# Nanobody mutations against a bacterial DUF493 domain-containing protein

Target, the DUF493 domain-containing protein: MKEKPKIDYPCEWSYTIITTDSDGMMKEVENLLGGKEYILTLSKKSSKGKYTSYNLTIMVKDEEERNSYFQGLQSINLIKFLI

Starting binder, a 125-residue nanobody (VHH): QVQLVESGGGSVQAGGSLRLSCAASGKTDDVRIMGWFRQAPGKEREGVAALKKVSGRTYYADSVKGRFTVSLDNAKNTVYLQMNSLKPEDTALYYCAAALALSTRPLSPSLMDYWGQGTQVTVSA

This is the structural model for those sequences.
């Protein structure tokens, strides 16, 4: 059995989102979260400005909800990388 | 590196109107929310009205709904606050603010990354 990090729920969780279409990504994220409270903060831009990195912070009540948000975010085509 | 300059404050009698303006300059492309906050003497700064730039969606404090309107002129990077039916309790220093973050709670002062110097609004009975 692999040892996993211990996380005390409920907690704030942050996902790193990298995109080439910030406005479109933001609309898709707002649609996905359906009125859940979240903060989406600009983190950094690539040196040539093509990629923009954001942190999405949202309260998660348990691991199932955290994974559900990750999976939902993965379905957004405008998100080039999700961590 | 966003500068915000408010104008349009002043003194009016109750029932009057004022229009505040906030011109944004600098790296405004990354600004996602622009809003208006106010602080009366002895009170904490509170959100008044805000606008999400991409969707155009607006948000208002309950105390100003139906009386105040926030709007944006994208070409000028200028946000406005039309204040109608002013009351003495609207007397405050009004601040323009901008956030690089997007949030479901755009009237939160802690969300804002940039602030203007403020413009005084005084409403006499």
């Amino acid at each position: 059995m692999k040892e996993k990090p211990k996380i005390d729920y409920p907690c704030e969780w942050s996902y790193t989102i990298i995109t080439t279409d910030s406005d479109g990504m933001m609309k898709e994220v707002e649609n996905l979260l359906g009125g859940k409270e979240y903060i989406l903060t600009l983190s950094k831009k690539s040196s040539k400005g093509k990629y923009t990195s954001y942190n999405l912070t949202i309260m998660v009540k348990d691991e199932e909800e955290r994974n559900s948000y990750f999976q939902g975010l993965q379905s957004i085509n405008l998100i080039k990388f999700l961590i | 590196q966003v500068q915000l300059v408010e104008s349009g404050g002043g003194s009016v009698q109750a029932g009057g109107s004022l229009r505040l303006s906030c011109a944004a300059s600098g790296k405004t492309d990354d600004v996602r929310i622009m809003g208006w906050f106010r602080q009366a003497p002895g009170k904490e700064r509170e959100g008044v009205a805000a606008l999400k730039k991409v969707s155009g969606r607006t948000y208002y404090a309950d105390s100003v709904k139906g009386r105040f309107t926030v709007s944006l002129d994208n070409a000028k990077n200028t946000v406005y606050l039309q204040m109608n039916s002013l009351k003495p309790e609207d007397t405050a220093l009004y601040y323009c603010a901008a956030a690089l973050a997007l949030s479901t709670r755009p009237l939160s002062p802690s969300l804002m990354d940039y602030w203007g110097q403020g413009t005084q609004v005084t409403v006499s009975a």

The site on the target spanned a helix face (Asp23, Met26, Lys27, Glu30), a loop (Gly34 to Glu37) and strand residues (Tyr38 to Leu42, Lys45, Tyr54). Numbering runs sequentially along each chain and follows no antibody scheme.

All structures and binding outcomes here were computed, not measured. Each mutant was made from and compared with the baseline, the best design up to that point. The first baseline was the starting nanobody, which could not be placed reliably on the target.

## Mutant 1: Arg57 to Lys and Leu100 to Phe

The predicted effect of Arg57 to Lys in CDR2 and Leu100 to Phe in CDR3 on target engagement was negligible. One kept a positive charge and the other a hydrophobic side chain. The binding mode remained uncertain, and neither mutation was kept.

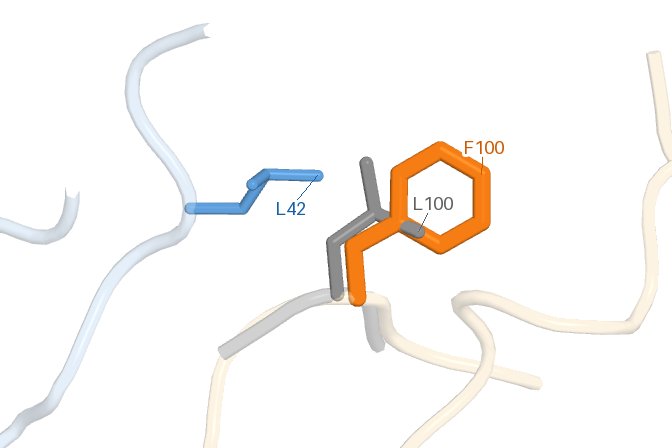
Binder Leu100 to Phe, with the old side chain in gray, the new one in orange and target Leu42 in blue. Each close-up shows one of several predicted models, with close polar atoms joined by dashes; the discussion ignores those that don't recur across predictions.

## Mutant 2: Ala101 to Thr and Leu102 to Phe

Ala101 to Thr with Leu102 to Phe was a predicted loss for binding. Both added bulk to CDR3, but there were no dependable contacts to explain the result. The pair was dropped.

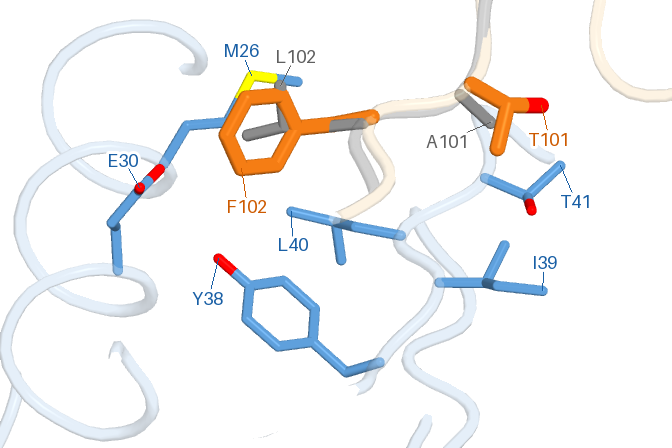
Binder Ala101 to Thr and Leu102 to Phe, with target Met26, Glu30 and Tyr38 through Thr41.

## Mutant 3: Arg32 to Phe and Leu102 to Ser

The mutant carrying Arg32 to Phe and Leu102 to Ser was predicted to bind less tightly than the baseline and was set aside. CDR1 lost a charge and CDR3 a hydrophobic side chain. Either could have mattered, and the modelled complex was too uncertain to say which.

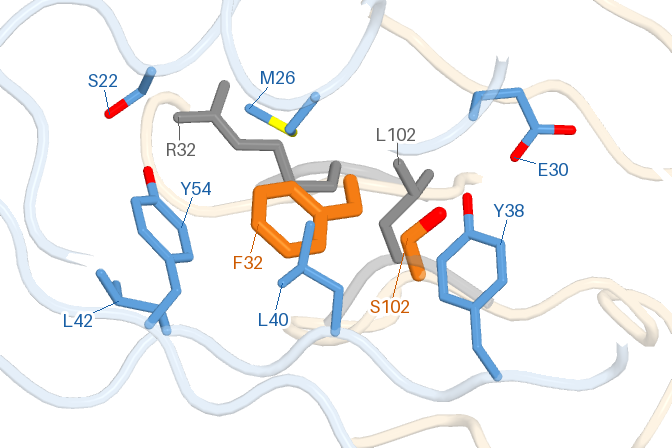
Binder Arg32 to Phe and Leu102 to Ser, with target residues including Met26, Glu30, Tyr38 and Leu40.

## Mutant 4: Leu102 to Ile and Thr104 to Arg

For Leu102 to Ile with Thr104 to Arg, expected binding was weaker than the baseline's. These CDR3 mutations moved a branch closer to the backbone at 102 and put a long, charged side chain at 104. No reliable placement emerged, and neither was retained.

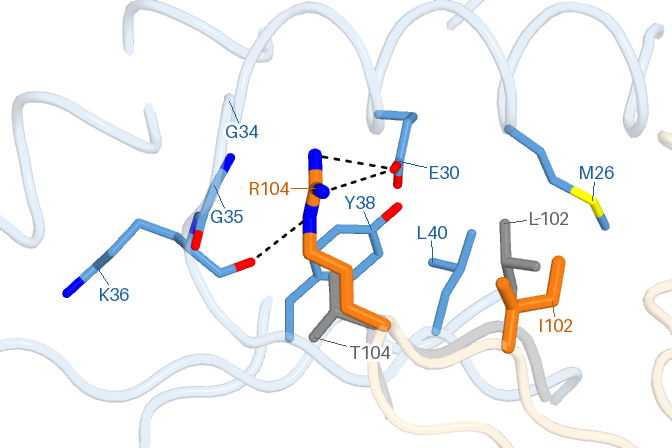
Binder Leu102 to Ile and Thr104 to Arg, with target Met26, Glu30, Gly34 through Lys36, Tyr38 and Leu40.

## Mutant 5: Asp30 to Gln and Leu102 to Phe

Binder Asp30 to Gln with Leu102 to Phe reduced predicted target engagement, so the baseline stood. Phe102 had now appeared in two unfavorable pairs. That made it a suspect, but without trustworthy contacts the loss of CDR1's negative charge at 30 was also a possible cause.

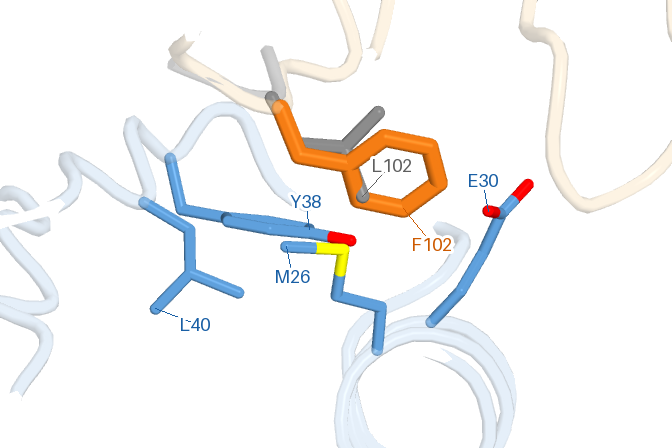
Binder Leu102 to Phe, with target Met26, Glu30, Tyr38 and Leu40.

## Mutant 6: Leu111 to Phe

Leu111 to Phe was predicted to be binding-neutral and was not carried forward. An aromatic ring late in CDR3 appeared to be tolerated, although it did not settle how the nanobody sat on the target.

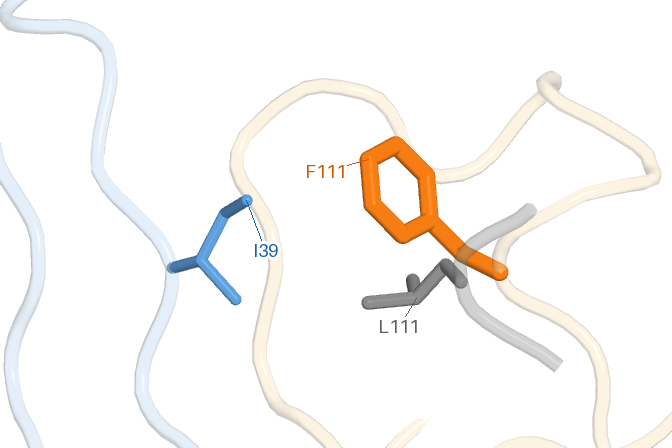
Binder Leu111 to Phe, with target Ile39.

## Mutant 7: Leu100 to Ser and Leu111 to Thr

With Leu100 to Ser and Leu111 to Thr, the nanobody was expected to bind less tightly than the baseline, and both were discarded. Two small polar residues may have left CDR3 with too little hydrophobic surface, though no firm contacts were available to support this.

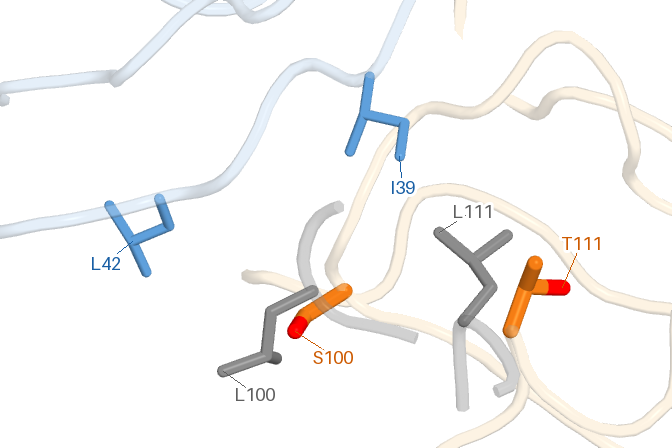
Binder Leu100 to Ser and Leu111 to Thr, with target Ile39 and Leu42.

## Mutant 8: Leu102 to Ile and Ser103 to Trp

For Leu102 to Ile with Ser103 to Trp, expected binding was on par with the baseline, which stayed in place. The interface remained unresolved. Both CDR3 mutations may have been harmless, or one may have offset the other.

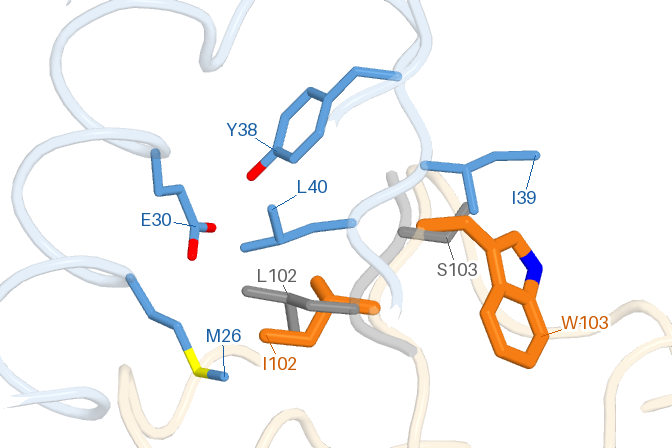
Binder Leu102 to Ile and Ser103 to Trp, with target Met26, Glu30 and Tyr38 through Leu40.

## Mutant 9: Arg32 to Tyr and Arg105 to Ser

Arg32 to Tyr with Arg105 to Ser lowered computed target engagement and was not kept. CDR1 and CDR3 each lost a positive charge, plausibly a cost at a site with several acidic residues. The binder's orientation was too uncertain to confirm that.

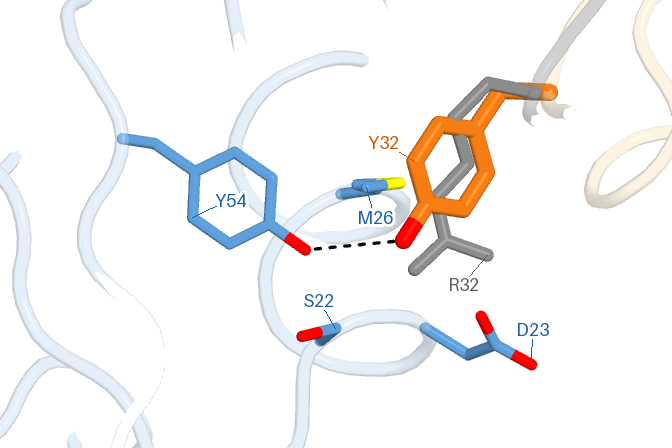
Binder Arg32 to Tyr, with target Ser22, Asp23, Met26 and Tyr54.

## Mutant 10: Leu100 to Glu

Leu100 to Glu was neutral for predicted binding, leaving the baseline unchanged and the binding mode undefined. Tolerance of a carboxylate here, and earlier of Phe in a pair, suggested that position 100 made few demands on its side chain.

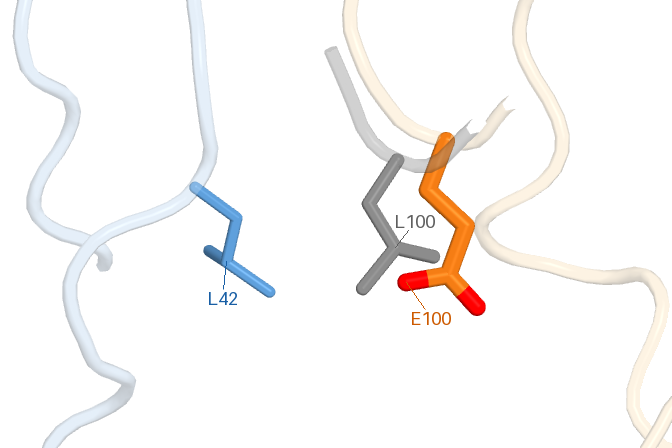
Binder Leu100 to Glu, with target Leu42.

## Mutant 11: Leu102 to Met

The Leu102 to Met mutant was predicted to bind about as well as the baseline and was not adopted. Unlike the baseline, however, it could be placed on the target. The flexible, hydrophobic Met102 lay against target Tyr38, and its backbone hydrogen-bonded to that of target Leu40.

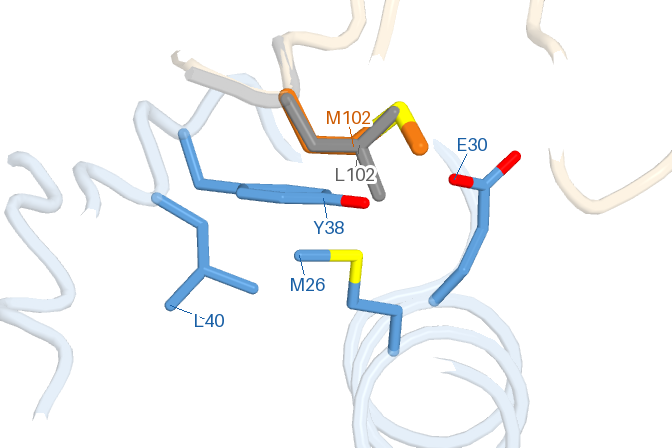
Binder Leu102 to Met, with target Met26, Glu30, Tyr38 and Leu40.

## Mutant 12: Ser55 to Thr and Thr104 to Gln

For Ser55 to Thr with Thr104 to Gln, expected binding was stronger than the baseline's. Where the start had no settled interface, Gln104 in CDR3 now rested against target Gly35, Glu37 and Tyr38, while Thr55 in CDR2 only grazed target Glu30.

The longer amide side chain at 104 seemed the likelier contributor, since it reached the target's loop, but neither mutation was tested alone. Both entered the new baseline.

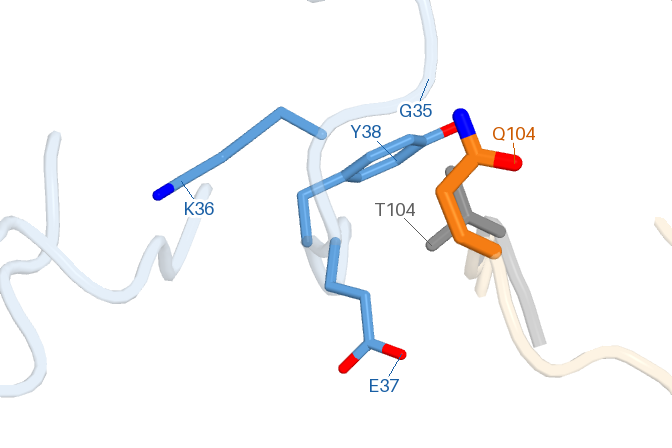
Binder Thr104 to Gln, with target Gly35, Lys36, Glu37 and Tyr38.

## Mutant 13: Leu102 to Phe

Leu102 to Phe on its own reduced predicted target engagement. In the baseline, Leu102 nestled among target Met26, Glu30, Tyr38 and Leu40 and shared a backbone hydrogen bond with Leu40. With Phe, the nanobody no longer had a reliable placement. The rigid ring probably fitted poorly between helix and strand, in line with mutants 2 and 5. Leu102 stayed.

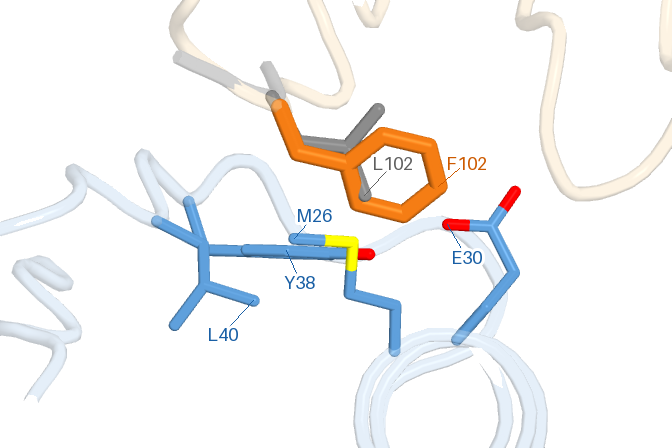
Binder Leu102 to Phe, with target Met26, Glu30, Tyr38 and Leu40.

## Mutant 14: Leu111 to Met

Leu111 to Met was a predicted gain for binding and became the baseline. Leucine had only brushed target Ile39, whereas methionine packed against it. Elsewhere, binder Gln104 gained a hydrogen bond to the backbone of target Gly34, and binder Ala101 lost its contact with target Thr41.

Methionine's long, unbranched chain probably reached Ile39 more easily. Bulk alone seemed insufficient, as Phe had been neutral here, albeit in the starting design.

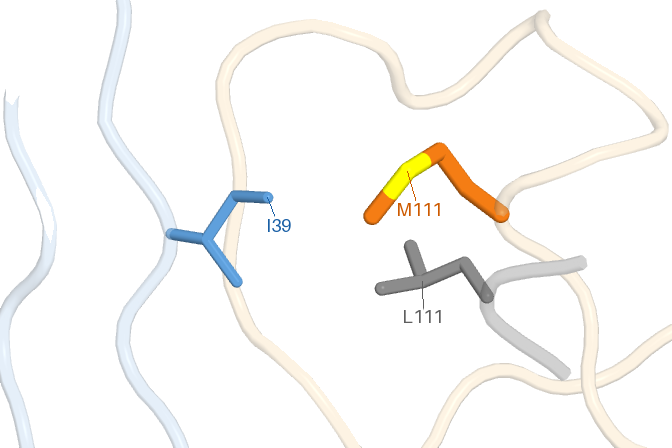
Binder Leu111 to Met, with target Ile39.

## Mutant 15: Arg57 to Met and Gln104 to Asn

The mutant with Arg57 to Met and Gln104 to Asn was predicted to bind more tightly than the baseline and replaced it. Neither residue at 57 made a lasting contact with the target. Asn104 kept glutamine's hydrogen bonds to the backbone of target Gly34 and Lys36 and its contact with Tyr38, but leaned on Gly35 instead of Glu37. Binder Leu102 also gained packing against target Glu30.

The shorter amide may have held the loop with less flexibility to lose. The contacts did not, however, separate that effect from the removal of a charge at 57.

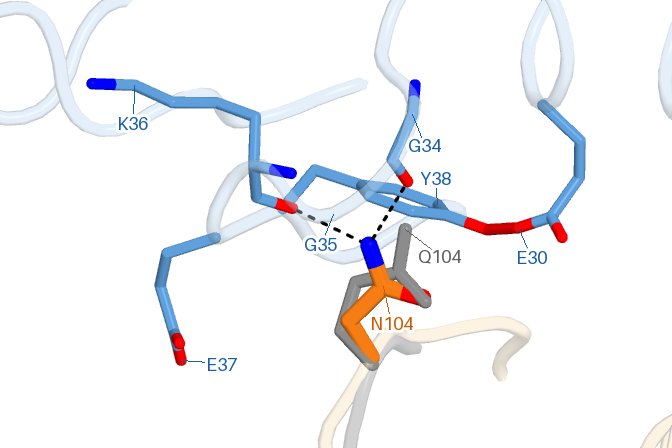
Binder Gln104 to Asn, with target Glu30 and Gly34 through Tyr38.

## Mutant 16: Leu102 to Thr and Arg105 to Phe

For Leu102 to Thr with Arg105 to Phe, expected binding was far weaker than the baseline's, and the pair was rejected. Thr102 kept the backbone hydrogen bond and packing with target Leu40 but lost Met26, Glu30 and Tyr38. Phe105 still touched target Glu37 but could not form arginine's salt bridge.

CDR2 contacts shifted too. Binder Lys52 exchanged packing on target Glu30 for a hydrogen bond to Tyr38, while binder Thr55 and Met57 met target Lys27 and Glu30, respectively. In CDR3, Asn104 lost target Gly35. The new contacts apparently failed to make up for the lost packing and charge pairing, though each mutation's share was unknown.

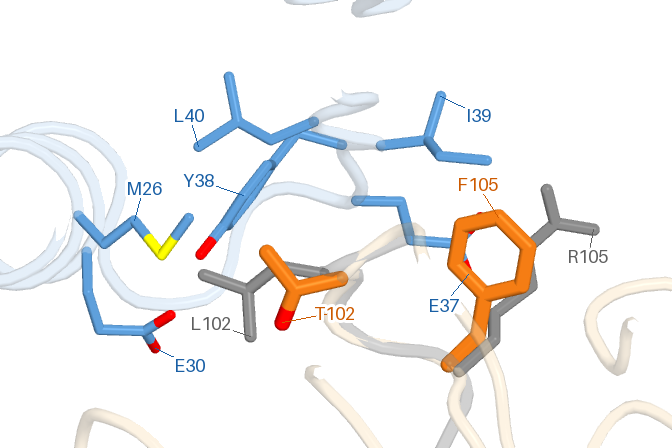
Binder Leu102 to Thr and Arg105 to Phe, with target Met26, Glu30 and Glu37 through Leu40.

## Final design: Ser55 to Thr, Arg57 to Met, Thr104 to Asn and Leu111 to Met

Mutant 15 was the best overall. Its predicted binding was far better than the start's, and its interface was modelled with moderate confidence.

Final sequence: QVQLVESGGGSVQAGGSLRLSCAASGKTDDVRIMGWFRQAPGKEREGVAALKKVTGMTYYADSVKGRFTVSLDNAKNTVYLQMNSLKPEDTALYYCAAALALSNRPLSPSMMDYWGQGTQVTVSA

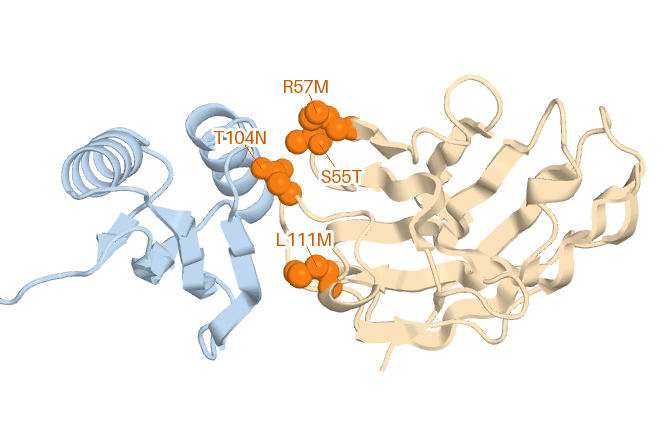
The whole final complex, with the target in pale blue, the binder in pale orange and side chains that differ from the start as orange spheres.

## What the predictions favored

CDR3 carried most of the modelled interface. The predictions favored a medium-sized aliphatic side chain at 102, where leucine sat between the target's helix and strand; methionine was comparable in the starting design. They also favored an amide at 104 to hydrogen-bond to the target's loop backbone, with Asn in the best design. Binder Arg105 supplied a positive partner for target Glu37, and a flexible Met111 joined Ser103 against target Ile39.

The other loops added complementary charges. Binder Asp30, Arg32 and Lys52 formed salt bridges with target Lys45, Asp23 and Glu30, respectively, while binder Val54 covered target Asp23, Met26 and Lys27.

The clearest thing to avoid was Phe at 102. On the evidence of paired mutations only, the predictions also disfavored small polar residues at 102 or 111, Arg at 104, and removal of the binder's charges at 30, 32 or 105.